The target is a Cthe-2314-like HEPN domain-containing protein from an unclassified Microbacterium.

Target sequence: MSHSDHARQLGEVIIAWSNVTDRVERLFIDLADLNDPFVVGVFVEKIRDGQLDEVVHSLAAKLEDSPRDAIRDWIRRVRSARKQRNEYLHGVYLPQRHSDGQEHLYLLGRRVLDRNNATATPAMTKLLSSNLIQLHQELLDLQRRHDELVKEHFPWPVRRSHGEELDL

Starting nanobody binder (both chains are numbered sequentially): QVQLQESGGGSVQAGGSLRLSCVASGSVSSIKIMDWYRQAPGKQRELVAGIRNNGETGYGDFVKGRFTISRDNAKNTVYLQMDSLKPEDTAVYYCAASLGYIPRKDPDYWGHGTQVTVSS

The predicted pose of the binder on its target:
Amino acid sequence: MSHSDHARQLGEVIIAWSNVTDRVERLFIDLADLNDPFVVGVFVEKIRDGQLDEVVHSLAAKLEDSPRDAIRDWIRRVRSARKQRNEYLHGVYLPQRHSDGQEHLYLLGRRVLDRNNATATPAMTKLLSSNLIQLHQELLDLQRRHDELVKEHFPWPVRRSHGEELDL
Amino acid sequence: QVQLQESGGGSVQAGGSLRLSCVASGSVSSIKIMDWYRQAPGKQRELVAGIRNNGETGYGDFVKGRFTISRDNAKNTVYLQMDSLKPEDTAVYYCAASLGYIPRKDPDYWGHGTQVTVSS
């Protein structure tokens, strides 16, 4: 049960994460004002996961204060969610049977250094369904928040950050 | 690839009504925004109305409540209901689609346009 539930919840997180990354990529395209699909493809291919967040953060500088700050706040939350997601993708999963007769799933992560005693201990985290549920809900809220900030700050017609209207 | 096909254009008297339709086909799940633009002879193309995939709408200032954009997601079709038409509304009306979430002047895909003519 715990393995099956964990796999299902991780699958939901992966799907929700794809929807968040689509929004990051589209913000990049919109803010960078790129119109050639091949050029867009080259930049997206060459920019590492997470670096596109930084590019969107920087490009927001073109905007007026309110939309700029809204996008930068949103990107900050995306970075935090990415760090949490990466913890689930980079460890070794270990089932451990406890004295209650239940199997609990643990994630063996990167070593934690104790520089005072010159030791290095693998981090071993008990995987809780609530942690993945919380991450999944944050990702859904990130999607909702993105759609709200776009509605609030980018109504039709679109304005450039310099105050100029776009022409056909 | 996305293909857009407009229909419903034609000639009407001032004060009349028309309903334009735009059917999207191809990679329709990637579309985030659908728009109507118009271009009168000698004029620049201008935004009439837009709709996001969540149903949120926007209108150009000249519309002043006379036009209504709507969407049927099951049919991948966007409608423009045009009421109280004026001779100044005479133009070629273009459907457009964007894969981004921010409305912009240069959508990713365009239809071929449909003529609307309003006689006095």

Every structure and outcome here comes from computational prediction, with nothing measured in an assay.

## Variant 1: Y101N

Relative to the starting sequence, Y101N weakens predicted binding. In the binder's CDR3, Y101 lies against target R23, R26 and H146 and hydrogen-bonds to D22, while its backbone bonds to D30. The variant cannot be placed reliably, perhaps because asparagine is too small to cover the same surface.

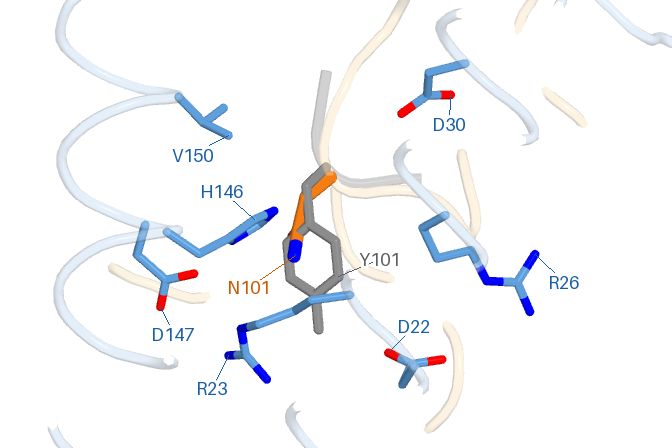
Y101N is overlaid on the parent pose near target D22, R23, R26 and H146, with the old side chain gray, the new one orange and target residues blue. Here and below, any dashes link polar atoms that lie close in one sampled model; the discussion ignores those that don't recur across predictions.

## Variant 2: D106P

With D106P introduced, predicted affinity falls. This CDR3 aspartate only grazes target N35, yet the variant has no dependable pose. Proline restricts the backbone and may distort the loop.

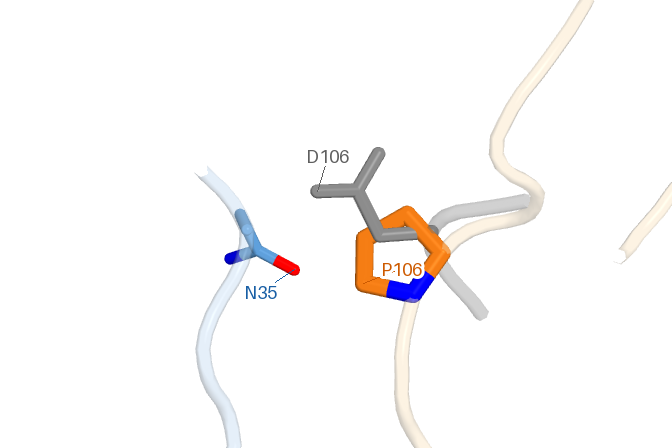
D106P is overlaid on the parent pose beside target N35.

## Variant 3: I33Y

The calculations indicate that I33Y disfavors complex formation. The binder's I33, in CDR1, rests on target W156, as do its L47, R52 and P103. The variant's placement is uncertain, and tyrosine may be too bulky for this cluster.

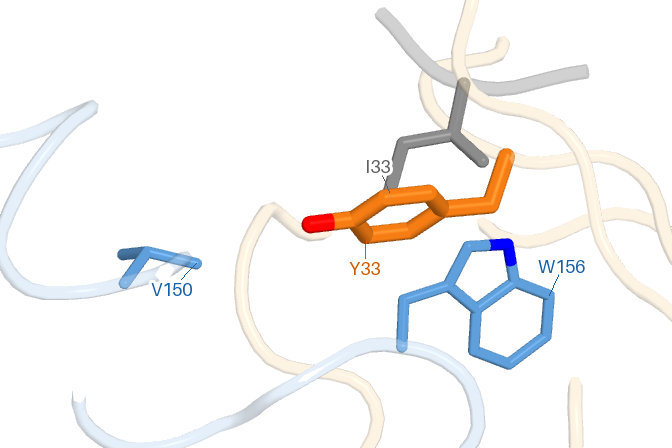
I33Y is shown with target V150 and W156.

## Variant 4: N54Y

N54Y improves predicted binding. The CDR2 asparagine has no consistent partner, whereas tyrosine reaches target D147, plausibly adding buried surface. The binder's S30 and K32 also gain contacts with target R26, while its Y101 lets go of D22 and R23. This variant becomes the parent sequence.

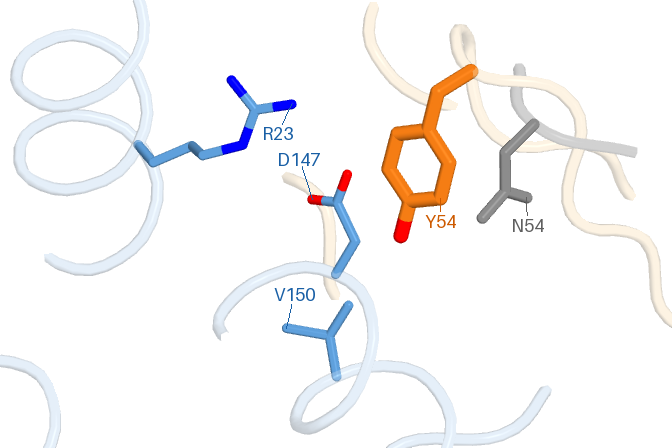
N54Y is shown with target R23, D147 and V150.

## Variant 5: P103Y

With P103Y introduced, computed affinity drops sharply. The CDR3 proline nestles against target F154 and W156, and the tyrosine variant finds no convincing pose. Proline probably supplies both a compact nonpolar surface and a rigid backbone that suits these rings.

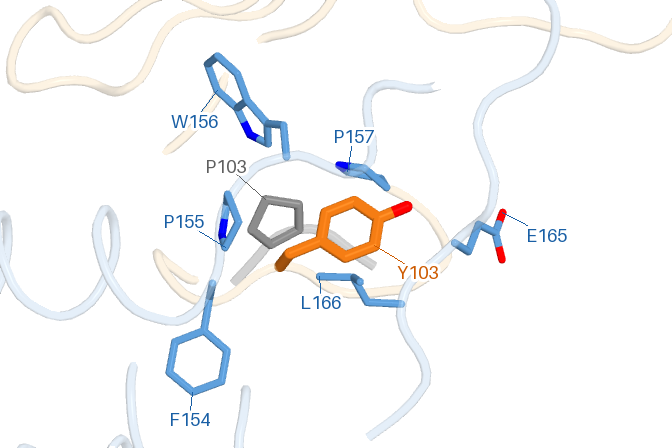
P103Y is shown with target F154, P155, W156 and P157.

## Variant 6: D108N

The calculations indicate that D108N favors complex formation. In CDR3, the aspartate hardly reaches target N35, but asparagine packs against it and hydrogen-bonds to its backbone. The amide can donate a hydrogen bond, and it removes a negative charge near target D36, either of which may help.

Elsewhere, binder L99 meets target V40, binder R104 forms a salt bridge with target D30, and binder D106 bonds to target N35. The parent sequence now carries N54Y+D108N.

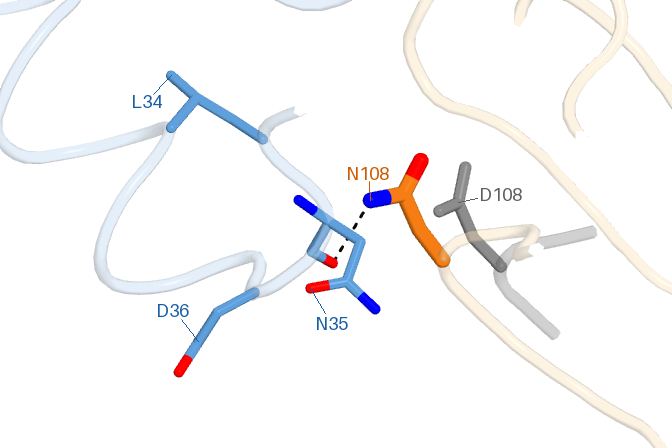
D108N is shown with target L34, N35 and D36.

## Variant 7: Y101R

Relative to the parent sequence, predicted binding deteriorates greatly with Y101R. In the current parent, the tyrosine again lies against target R23, R26 and H146. No reliable pose emerges with arginine, which replaces the ring with a positive charge that the target's arginines may repel.

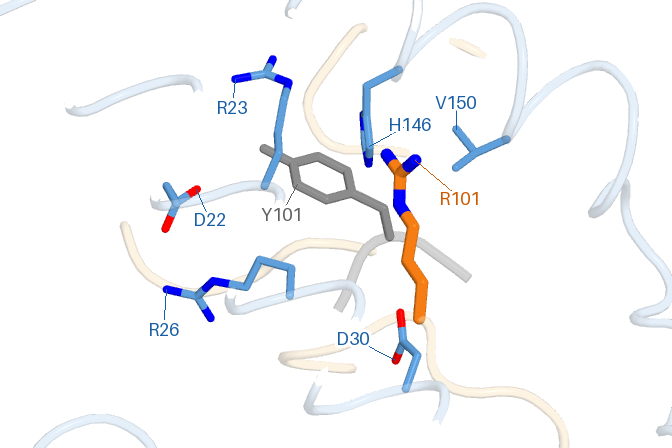
Y101R is overlaid on the parent pose near target R23, R26 and H146.

## Variant 8: Y101D

With Y101D introduced, predicted affinity falls steeply. Aspartate forms a salt bridge with target R26, hydrogen-bonds to H146 and touches V150, but it loses R23 and sits close to the like-charged D30. The binder's S30 and L99 also lose their backbone bonds to target R26. Charge pairing apparently cannot replace the ring's broad packing.

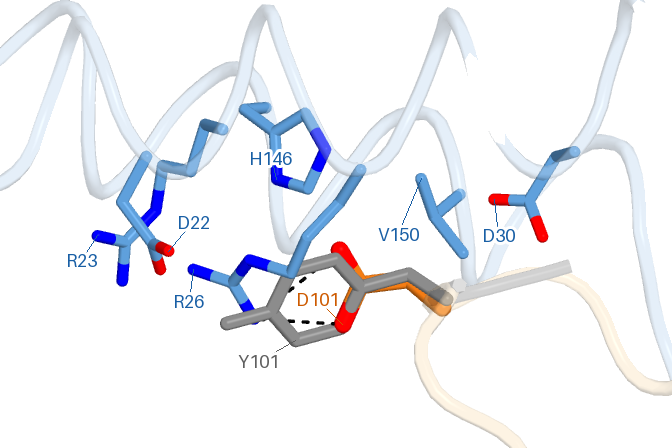
Y101D is shown with target R23, R26, D30, H146 and V150.

## Variant 9: Y109M

The calculations indicate that Y109M is roughly neutral toward complex formation. The CDR3 tyrosine rests on target P37, while methionine finds no lasting partner. Binder Y101 regains its bond to target D22, but the contacts that L99, R104 and D106 gained with D108N disappear. These changes may offset one another or simply matter little. The parent sequence keeps Y109.

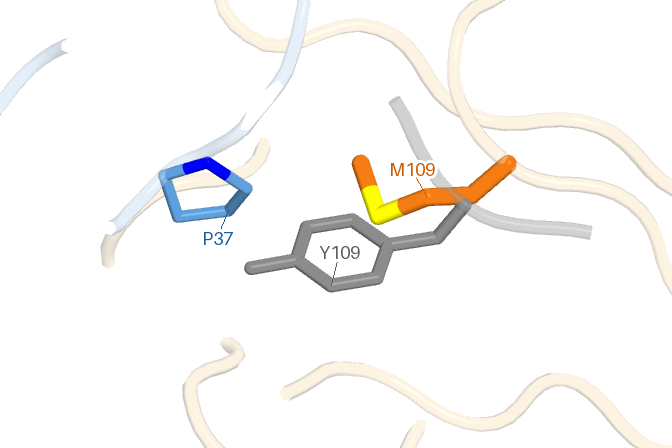
Y109M is shown with target P37.

## Variant 10: Y101H

Y101H makes predicted binding much weaker than the parent's. Histidine keeps the packing on target R26 and H146 and the backbone bond to D30, but not the contact with R23. The binder's R52 and L99 also slip off target V150 and P37, respectively. Taken with the other substitutions here, this suggests a need for tyrosine's larger ring.

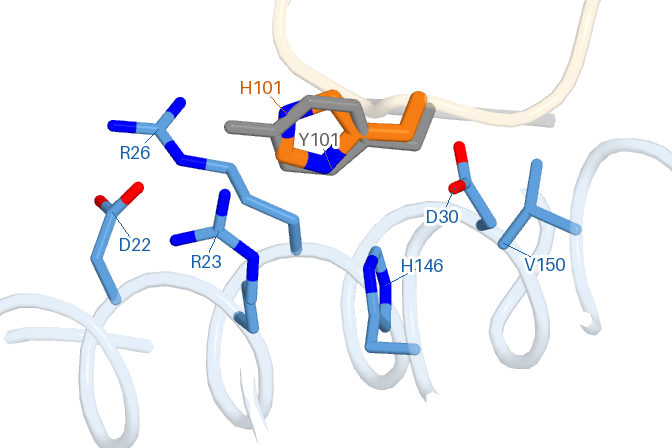
Y101H is shown with target R23, R26, D30 and H146.

## Variant 11: I102L

With I102L introduced, modelled affinity declines. In CDR3, leucine keeps isoleucine's contacts with target D30 and F154 and adds V150, but the whole binder shifts. It gains contacts around target N35 and P37 while losing the salt bridge from its K32 to D22 and the bond from its S30 to R26. Isoleucine's branching close to the backbone may help hold the original orientation.

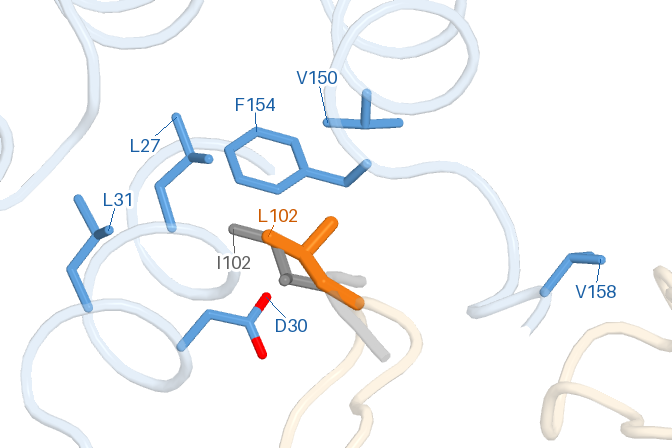
I102L is shown with target D30, V150 and F154.

## Variant 12: D106G

The calculations indicate that D106G strongly disfavors complex formation. The binder's D106 now hydrogen-bonds to target N35, and with glycine the pose becomes uncertain. Proline was also unfavorable when that bond was absent, so loop shape is the likelier common cause.

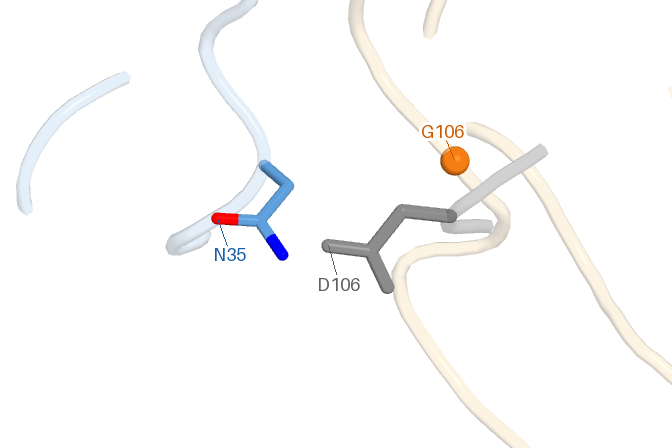
D106G is overlaid on the parent pose beside target N35.

## Variant 13: I33Y

Tried again on the current parent sequence, I33Y greatly weakens predicted binding. Tyrosine does pack on target W156, as isoleucine does, and binder P103 gains target P157. However, binder R52 loses target V150, and binder D106 loses its bond to N35. The larger side chain may again be crowding its neighbors.

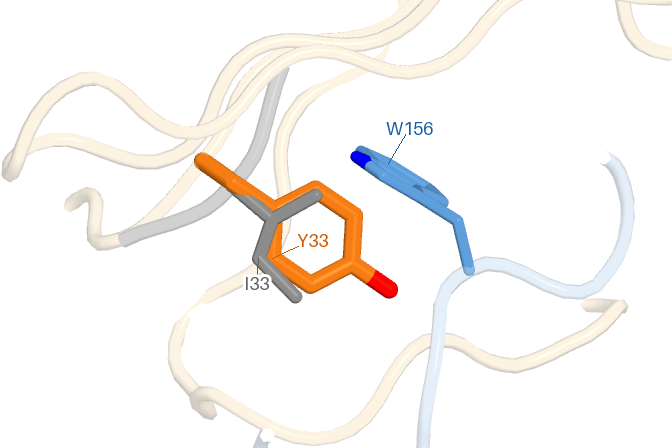
I33Y is shown with target W156.

## Variant 14: R104Y

With R104Y introduced, predicted affinity decreases. The CDR3 arginine forms salt bridges with target D30 and D33 and bonds to the backbone of L34. Tyrosine instead contacts target P157, R160 and E165. Binder K105 takes up the salt bridge to D33, but R52 and D106 lose contacts, as with I33Y. This acidic patch seems better served by a long, positive side chain at 104.

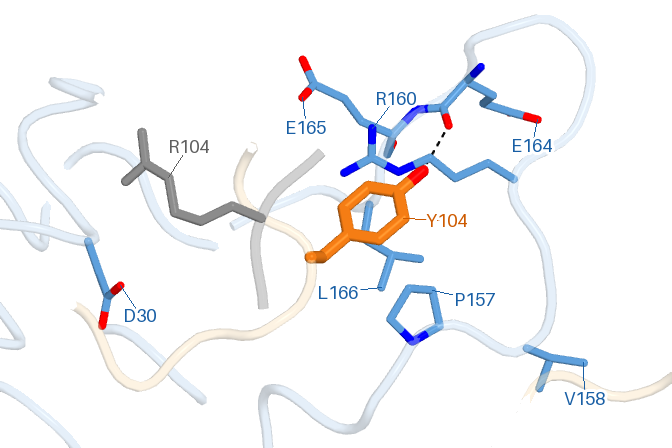
R104Y is shown with target D30, P157, R160 and E165.

## Variant 15: E56D

The calculations indicate that E56D favors complex formation. Both acidic side chains at this CDR2 position pack on target K151, aspartate being one carbon shorter. Meanwhile, binder D106 loses its earlier hydrogen bond to target N35 and approaches the like-charged D33, so the contacts do not explain the gain. E56D joins the parent sequence.

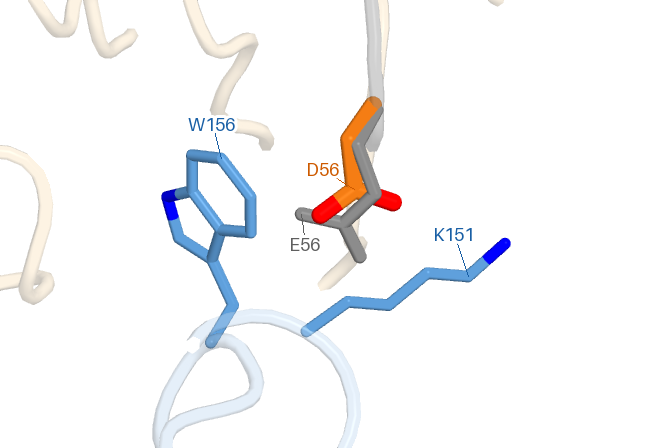
E56D is shown with target K151 and W156.

## Variant 16: I51V

Relative to the parent sequence, predicted binding is essentially unchanged by I51V. Isoleucine and valine at this CDR2 position both only brush target W156, so the missing methyl group probably costs little. The parent sequence keeps I51.

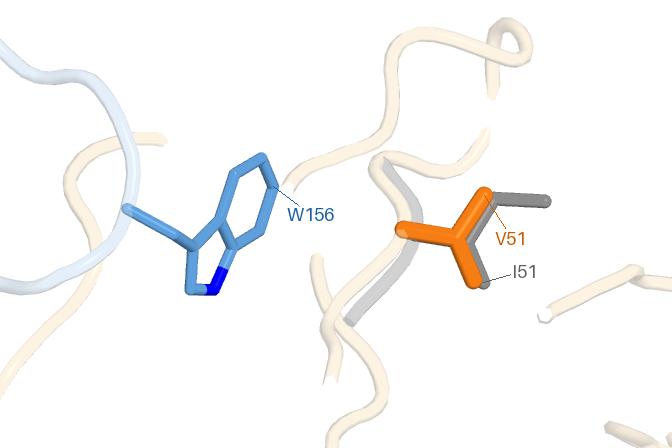
I51V is shown with target W156.

## What the target wants from a binder

The best design overall carries N54Y+E56D+D108N. It is predicted to bind far better than the starting nanobody, with moderate confidence in the modelled interface.

Final sequence: QVQLQESGGGSVQAGGSLRLSCVASGSVSSIKIMDWYRQAPGKQRELVAGIRNYGDTGYGDFVKGRFTISRDNAKNTVYLQMDSLKPEDTAVYYCAASLGYIPRKDPNYWGHGTQVTVSS

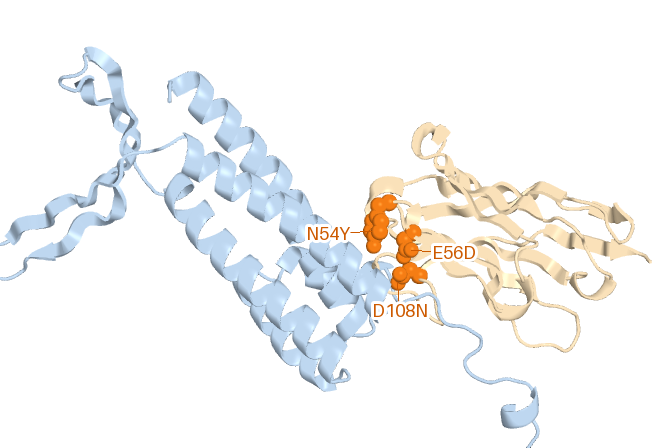
The whole final complex is shown with the target pale blue, the binder pale orange and the substituted side chains as orange spheres.

The predictions favor a close fit around target F154 and W156, with compact, nonpolar I33, I102 and P103 in the binder. Its D35, L47 and R52 also engage W156, although they were not varied. Against the target's helices, the predictions favor tyrosine at binder position 101, covering R26 and H146, while binder K32 pairs with D22. Near the target's acidic D30 and D33, they favor arginine at 104.

Around this core, the preferred binder residues are tyrosine at 54 against target D147, the shorter acid at 56 against K151, and a neutral amide at 108 beside N35. Positions 51 and 109 tolerate the substitutions tried.

The predictions argue against tyrosine at 33, 103 or 104, smaller or charged residues at 101, leucine at 102, and proline or glycine at 106. A new contact, even a salt bridge, does not ensure better predicted binding when existing packing is lost.